Client: The target is the MxaD protein.
Target sequence: MIDRRQFVRVTLAAAGLATAGLAAVPARAHGPTPQKIAETIRIAAPPDAVWKLVGDFGAIAVWHPGVSACRVSNGNMPGSERDIELEKGELRESLDEYDAKAMLIAWRLAKENVEIFPVSFYSASLQIRPAEGGSEVEWTARFYRGDTGNFPSETLDDQAAIAAMTNFYRTGLDGLKAAAEGKK
Starting binder, a 63-residue minibinder: MIEELLEEYLRKVKDPKYSDEELEKRLKEVQEEMERGGHSDEVLRMLNQAWMALYRRIQRSKR

Predicted structure:
């Protein structure tokens, strides 16, 4: 009993409105709406060939056409940071998890630059699985708009963030497919 | 503080004893807290990290 009730109380006490948390406190009454994307692609190449590209944290510029350069501080070790150069400026990301056996890499935005990429932060995961004829790659993120206030401008609102994240992920997955299949 | 509890929760997410059902229940709970609103940016970052950690763990266990 105590573990179930303790967890619920901790979560509800953290929200400060426990008795009416499901009914009385609208999730979006204050602050930004939590966003999510999950983009997938099928690649006609074996998983290890795809992992050679995406499983190097410092090598994103090799496969992602929207990234012109990348500098990395500590290879594939968790806590490693990469500076990725986009068309309009730079973002910094930090590696959270690297699991070569699962072919999974996960990171977060460490330093936002909302003027060039209208997202205040994101947490992201990319995983490769075997699939008929090759591989399936899933790139998932949770994120918030660039202006986390209640009245964001159109350049920093939810739709701007969704469009930027979706375009960045689709562009990257298309590039990864082309690179892995030898069709650059 | 919610931040301290979330940090403890993130550590517990790595505990191998959680079943798939428990992980999915906890993912739903984190999602509901994210949607509740009223959190500082630091708390929002931690909720994102917790959600993604649970998500990755769930995706592994489905193999």
């Amino acid at each position: 009993m105590i573990d179930r009730r303790q967890f619920v109380r901790v979560t509800l006490a953290a929200a400060g409105l426990a008795t009416a948390g499901l009914a009385a406190v609208p999730a979006r009454a204050h602050g930004p709406t939590p966003q999510k994307i999950a983009e997938t692609i099928r690649i006609a190449a074996p998983p290890d060939a795809v992992w050679k590209l995406v499983g190097d944290f410092g090598a994103i510029a090799v496969w992602h056409p929207g990234v012109s350069a990348c500098r990395v501080s500590n290879g594939n070790m968790p806590g490693s940071e990469r500076d990725i150069e986009l068309e309009k400026g730079e973002l910094r990301e930090s590696l959270d998890e690297y699991d070569a056996k699962a072919m999974l890499i996960a990171w977060r935005l460490a330093k936002e630059n909302v003027e060039i990429f209208p997202v205040s932060f994101y947490s992201a995961s990319l995983q490769i699985r075997p699939a008929e004829g090759g591989s399936e790659v899933e790139w998932t993120a949770r994120f918030y708009r660039g202006d986390t206030g209640n009245f964001p401008s159109e350049t920093l609102d939810d739709q701007a963030a969704i469009a930027a994240m979706t375009n960045f992920y689709r562009t990257g997955l298309d590039g990864l497919k082309a690179a892995a299949e030898g069709k650059k | 503080m919610i931040e301290e509890l979330l940090e403890e929760y993130l550590r517990k997410v790595k505990d191998p004893k959680y079943s798939d059902e428990e992980l999915e229940k906890r993912l739903k709970e984190v999602q509901e807290e994210m949607e509740r609103g009223g959190h500082s940016d630091e708390v929002l970052r931690m909720l994102n990290q917790a959600w993604m950690a649970l998500y990755r763990r769930i995706q592994r266990s489905k193999r």
Every structure and every outcome discussed here is computed, and no experiment has checked any of it. The first variant is G38->P/L44->E/R56->E. What do those binder residues do in the parent, and how does the variant fare?

Consultant: G38 sits in the loop before helix 3, where its backbone hydrogen-bonds with the backbone of the target's H30. L44, on helix 3, lies against the target's P32, F121 and Y144. R56, further along that helix, forms a salt bridge with the target's E97 and covers L104, A106 and S125. The variant is predicted to bind much more weakly, so the parent stays. The model finds no placement it trusts, so there are no new contacts to read. A likely factor is charge: E56 would put a negative side chain where R56 meets the negative E97, and E44 would put one among largely hydrophobic residues. The three substitutions can't be separated here.

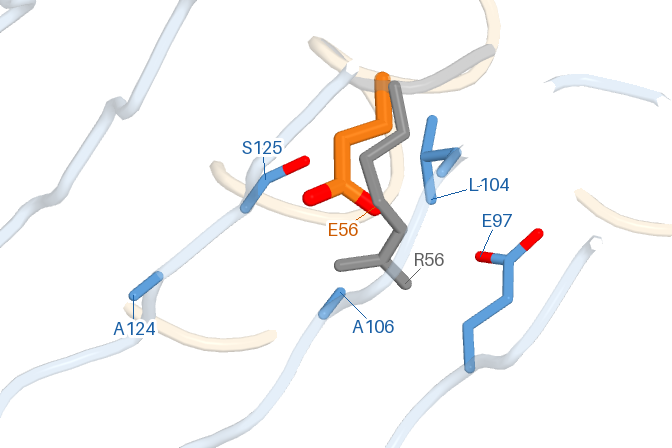
R56->E laid onto the parent's pose, with the old side chain in gray, the new one in orange and target residues including E97, L104 and S125 in blue. Dashes in these pictures mark polar contacts in a single prediction; the text follows the consensus of the predictions, so the two can differ.

Client: Now a single substitution in the same parent, Y55->F. What does it remove?

Consultant: Only a hydroxyl. Y55, on helix 3, hydrogen-bonds to the target's E138 and rests on T140. The variant is predicted to bind about as tightly as the parent, which is kept. F55 still rests on T140 but can't make the bond to E138. The pose also moves: the binder's N48 now bonds to the target's R142 side chain and F121 backbone, while M34 and D41 lose contacts. The bond to E138 probably contributes little, or the shift makes up for it.

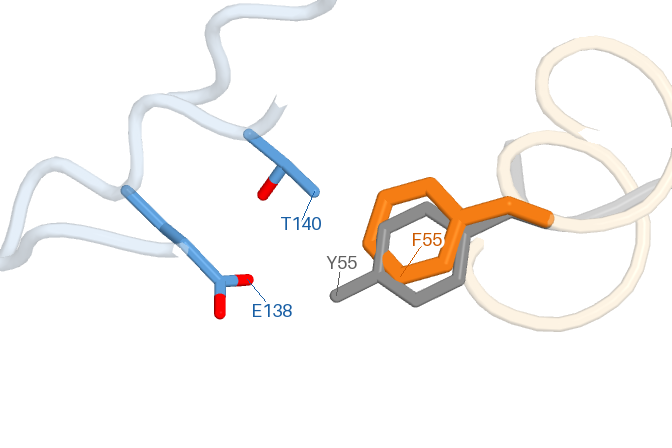
Y55->F beside the target's E138 and T140.

Client: What about Y9->F/E35->A/R36->K?

Consultant: Y9, on helix 1, lies against the target's F7. E35 and R36, on helix 2, have only marginal contact, with the target's P34 and R28 respectively. This variant is predicted to bind much more weakly, and the parent stands. Its position on the target can't be predicted with confidence. The parent's contacts don't explain so large a drop, since F9 keeps the aromatic ring and the other two residues hardly meet the target. Nor can the loss be assigned to any one of them.

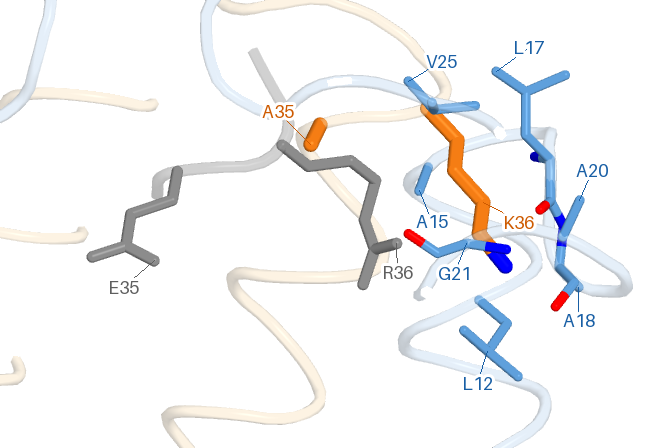
E35->A and R36->K laid onto the parent's pose, near target residues including L12, L17 and V25.

Client: Take N48->V alone, then. What does the asparagine do?

Consultant: N48 is on helix 3, facing the target's strands. Its side chain hydrogen-bonds to the backbone of the target's R142, and it touches R142 and Y144. The variant is predicted to bind more weakly, and the parent stays. V48 gains contact with the target's F121 and keeps R142 and Y144, but valine's side chain can't hydrogen-bond. The pose moves too: the binder's Q31 loses its bond to R142, and M34 comes away from P34 and R142. The lost polar contacts probably outweigh the added hydrophobic one.

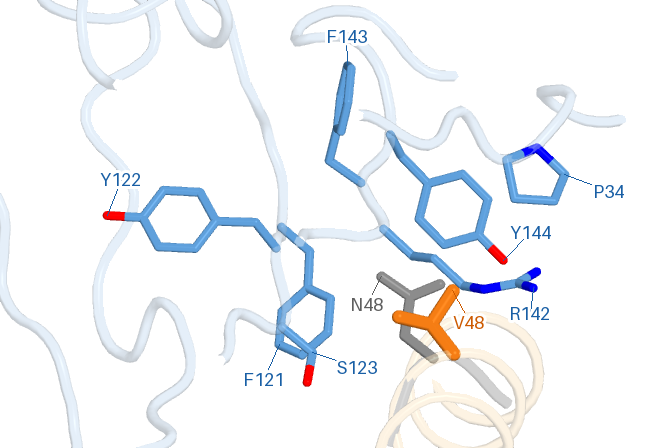
N48->V among target residues including F121, R142 and Y144.

Client: And N48->H/Q49->L/Q59->E, still in the starting design?

Consultant: All three residues are on helix 3. N48 does what was just described, Q49 hydrogen-bonds to the target's R108, and Q59 hydrogen-bonds to R129. The variant is predicted to bind much more weakly, so nothing changes in the parent. No reliable pose comes out, so the new side chains can't be placed. One plausible contributor is L49, which can't replace the hydrogen bond to R108, but the three changes are not tested separately.

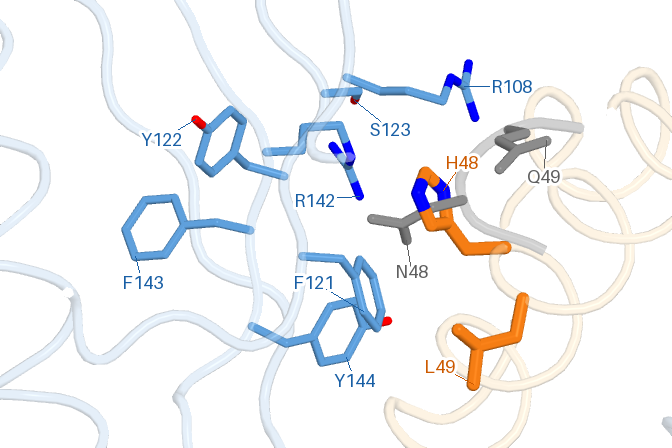
N48->H and Q49->L near target residues including R108, F121 and R142.

Client: Next, G38->P/N48->V/M52->S. What do these three contact beforehand?

Consultant: G38 and N48 make the backbone and side-chain bonds already described. M52, also on helix 3, spreads over the target's S123, A124, S125, T140, A141 and R142. The variant is predicted to bind more tightly and becomes the parent. P38 now rests on the target's A29, V48 reaches F121, Y122, S123, R142 and Y144, and S52 hydrogen-bonds to S123. Swapping bulky M52 for a small serine may let V48 settle more closely. N48->V alone is predicted to weaken binding, so the gain depends on its companions, though not on either one demonstrably.

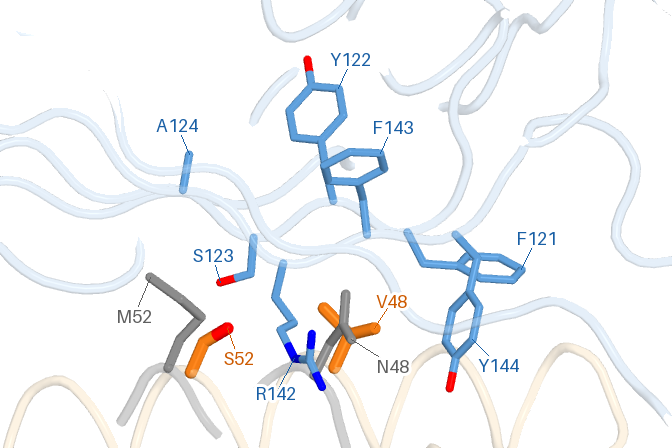
N48->V and M52->S beside target residues including F121, S123 and R142.

Client: In that new parent, how does K28->D/L44->E do?

Consultant: K28, on helix 2, has no lasting contact with the target. L44 touches the target's P32, F121, Y144 and now T148. The variant is predicted to bind much more weakly, and the parent is unchanged. D28 also meets nothing. E44 hydrogen-bonds to Y144 but leaves P32, F121 and T148, and the binder's D41 loses its bond to T148. The likelier cause is a charged group replacing a hydrophobic one at 44, though K28->D is never tried without it.

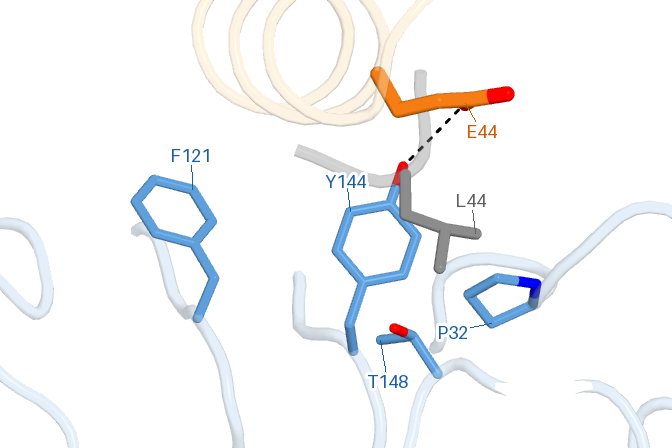
L44->E beside the target's P32, F121, Y144 and T148.

Client: Then Y9->F/R56->E/R63->Q?

Consultant: In this parent Y9 no longer has a steady contact. R56 keeps its salt bridge with the target's E97, and R63, in the loop after helix 3, sits near the target's R129, positive beside positive. The variant is predicted to bind much more weakly, and the parent holds. The modelled pose is again too uncertain to interpret. Reversing the charge opposite E97 is the most plausible reason, but R56->E has had company each time it appears.

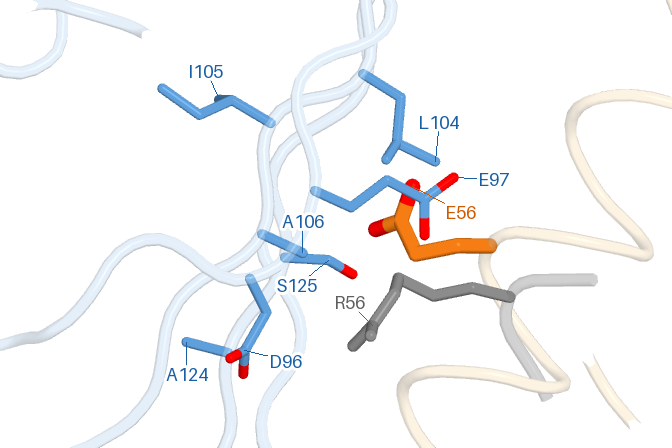
R56->E laid onto the parent's pose, near target residues including D96, E97 and L104.

Client: What of K25->E/D41->F?

Consultant: K25, on helix 2, only grazes the target's R4. D41, near the start of helix 3, hydrogen-bonds to the target's T148 and touches F121. This variant is predicted to bind much more weakly, so the parent remains. E25 still only grazes R4. F41 moves onto S120, and the binder's L44 and M34 lose F121 and Y144. Phenylalanine's side chain can't hydrogen-bond to T148, which probably accounts for part of the loss.

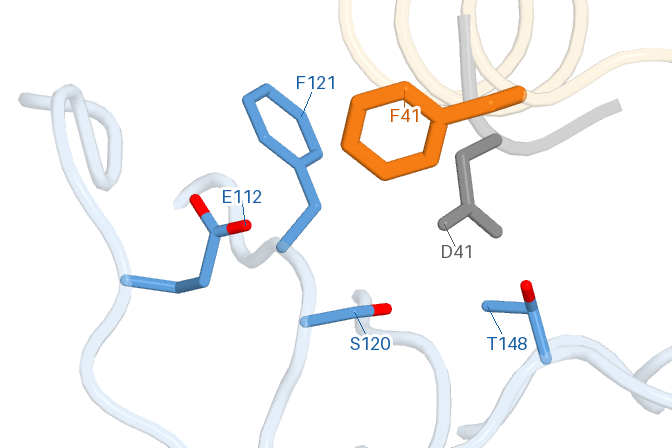
D41->F near the target's E112, S120, F121 and T148.

Client: Now E8->K/Q49->R.

Consultant: E8, on helix 1, has no steady contact with the target, while Q49 hydrogen-bonds to the target's R108 and lies against it. The variant is predicted to bind much more weakly and isn't carried forward. K8 still meets nothing. R49 stays against R108, but two positive groups now face each other and the hydrogen bond is gone. That repulsion is the likely problem, with a little doubt left by E8->K.

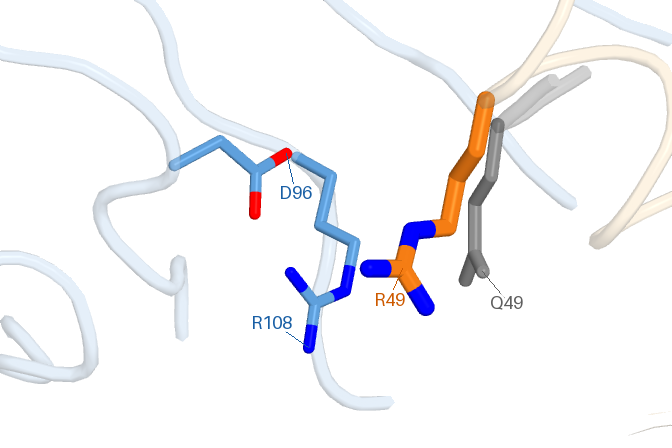
Q49->R near the target's D96 and R108.

Client: And L5->E/R36->K?

Consultant: L5, on helix 1, touches the target's F7, and R36 has no steady contact in this parent. The variant is predicted to bind about as tightly, and the parent is kept. E5 lets go of F7, K36 stays clear of the target, and the binder's R60 loses its salt bridge with D99. The contact with F7 probably matters little.

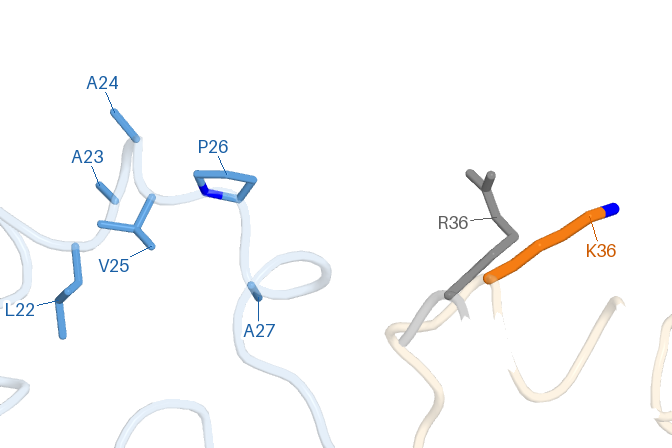
R36->K near target residues including L22, V25 and P26.

Client: R36->K comes back, this time as R36->K/Y55->D. What does Y55 touch now?

Consultant: Very little: it just reaches the target's K36. The variant is predicted to bind more tightly and becomes the parent. The binder's K36 still has no steady contact, but D55 forms salt bridges with the target's K36 and R142. In the shifted pose, the binder's Q31 and L47 reach P34 while M34 lets go of the target. A negative side chain between two positive ones is the likely source of the gain, though R36->K comes with it.

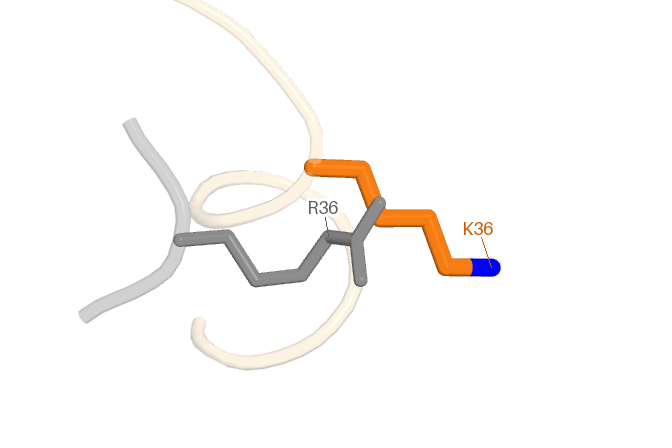
R36->K with the old binder laid onto the new pose, where no target residue is close enough to be drawn.

Client: In that parent, what about E3->K?

Consultant: E3 is near the start of helix 1 and has no steady contact with the target. The variant is predicted to bind more tightly and becomes the parent. K3 touches nothing on the target either. The changes are elsewhere in the binder: R45 forms a salt bridge with the target's E112, Q49 regains its bond to R108, and W51 rests on P34. The contacts don't show how a change at position 3 would bring these about.

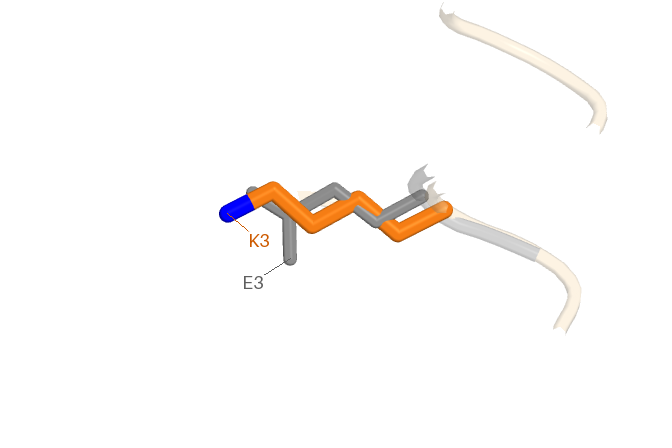
E3->K, with no target residue close enough to be drawn.

Client: Next is L44->A/W51->Y/K62->R, all on helix 3.

Consultant: L44 touches the target's P32 and Y144, and its backbone hydrogen-bonds to Y144. W51 covers P34 and R142. K62 forms a salt bridge with E138 while lying close to the positive R129. The variant is predicted to bind more weakly, so the parent stays. A44 keeps only its contact with Y144, Y51 keeps R142 but not P34, and R62 keeps the salt bridge. Smaller side chains at 44 and 51 probably cover less of the target, but the two aren't separated.

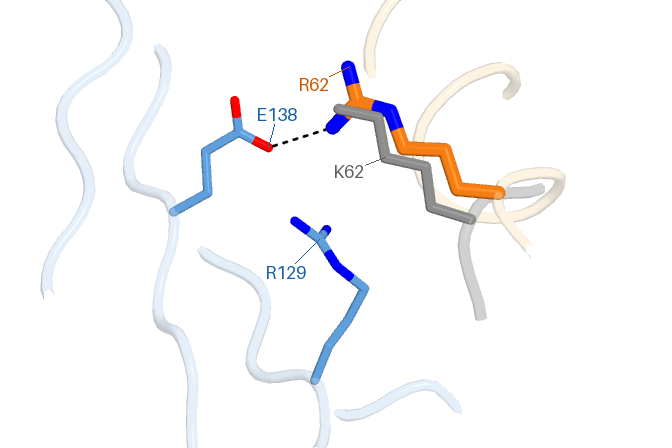
K62->R near the target's R129 and E138.

Client: S52->A alone?

Consultant: S52 hydrogen-bonds to the target's S123 and rests on it. The variant is predicted to bind about as tightly, and the parent is kept. A52 still rests on S123 without the bond, and the binder's Q49 loses its bond to R108. The serine's hydroxyl probably adds little, and small size may be what counts at 52.

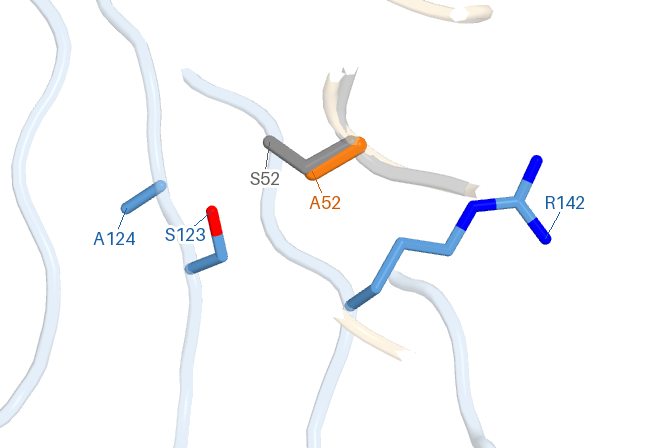
S52->A beside the target's S123, A124 and R142.

Client: And V48->I/D55->W/R63->S?

Consultant: V48 touches the target's P34, F121, S123, R142, F143 and Y144. D55 pairs with R142 and rests on T140. R63 now hydrogen-bonds to the backbone of A102 and I128. The variant is predicted to bind more weakly, and the parent stays. I48 keeps most of its contacts, W55 lies on S125, E138 and T140, and S63 has no steady contact. The lost salt bridge at 55 and lost bonds at 63 are both plausible causes, and can't be told apart.

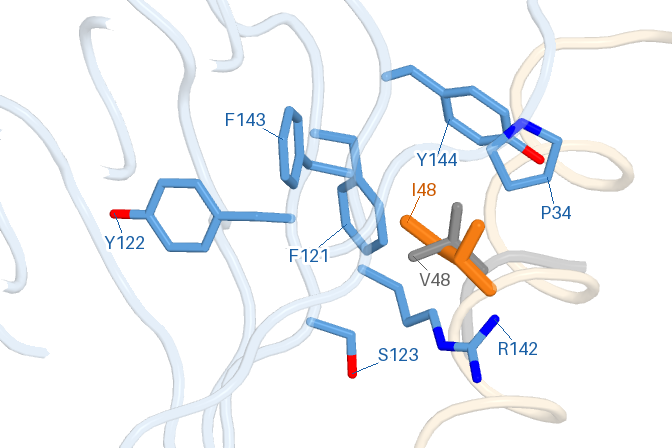
V48->I among target residues including P34, F121 and F143.

Client: Which design comes out on top?

Consultant: The one that gained E3->K. It differs from the start by E3->K, R36->K, G38->P, N48->V, M52->S and Y55->D, and is predicted to bind much more tightly than the start.
Final binder: MIKELLEEYLRKVKDPKYSDEELEKRLKEVQEEMEKGPHSDEVLRMLVQAWSALDRRIQRSKR

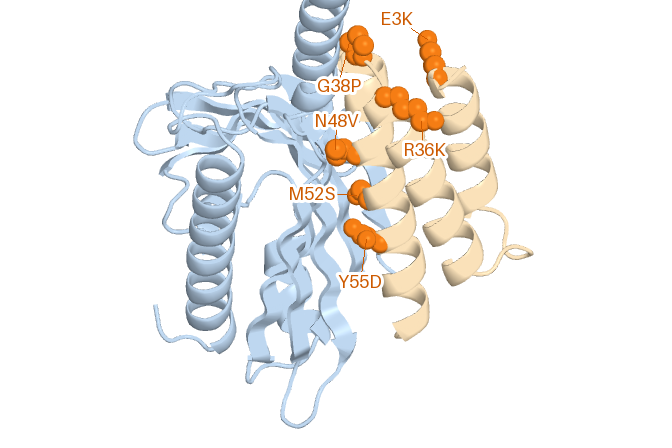
The whole final complex, with the target in pale blue, the binder in pale orange and the side chains that differ from the start as orange spheres.

Client: So what does this target want from a binder?

Consultant: The predictions favor a third helix that carries most of the interface. At 44 they favor a hydrophobic side chain of leucine's size against the target's P32 and Y144: glutamate and alanine both go with weaker predicted binding, always alongside other edits. At 48, valine suits the patch around F121, R142 and Y144, but only in the company of P38 and S52, since alone in the starting design it does worse than asparagine. Position 52 accepts a small residue, serine or alanine.

Charge matters around these. An arginine at 56 suits the target's E97, and glutamate there is best avoided. An uncharged, polar glutamine at 49 suits R108 better than arginine or, less certainly, leucine. An aspartate at 55 suits R142, and one at 41 suits T148 better than phenylalanine does. Each of these comparisons involves accompanying edits, so they are leanings rather than proof. Finally, E3->K is predicted to help by itself without touching the target, so contacts alone don't account for everything.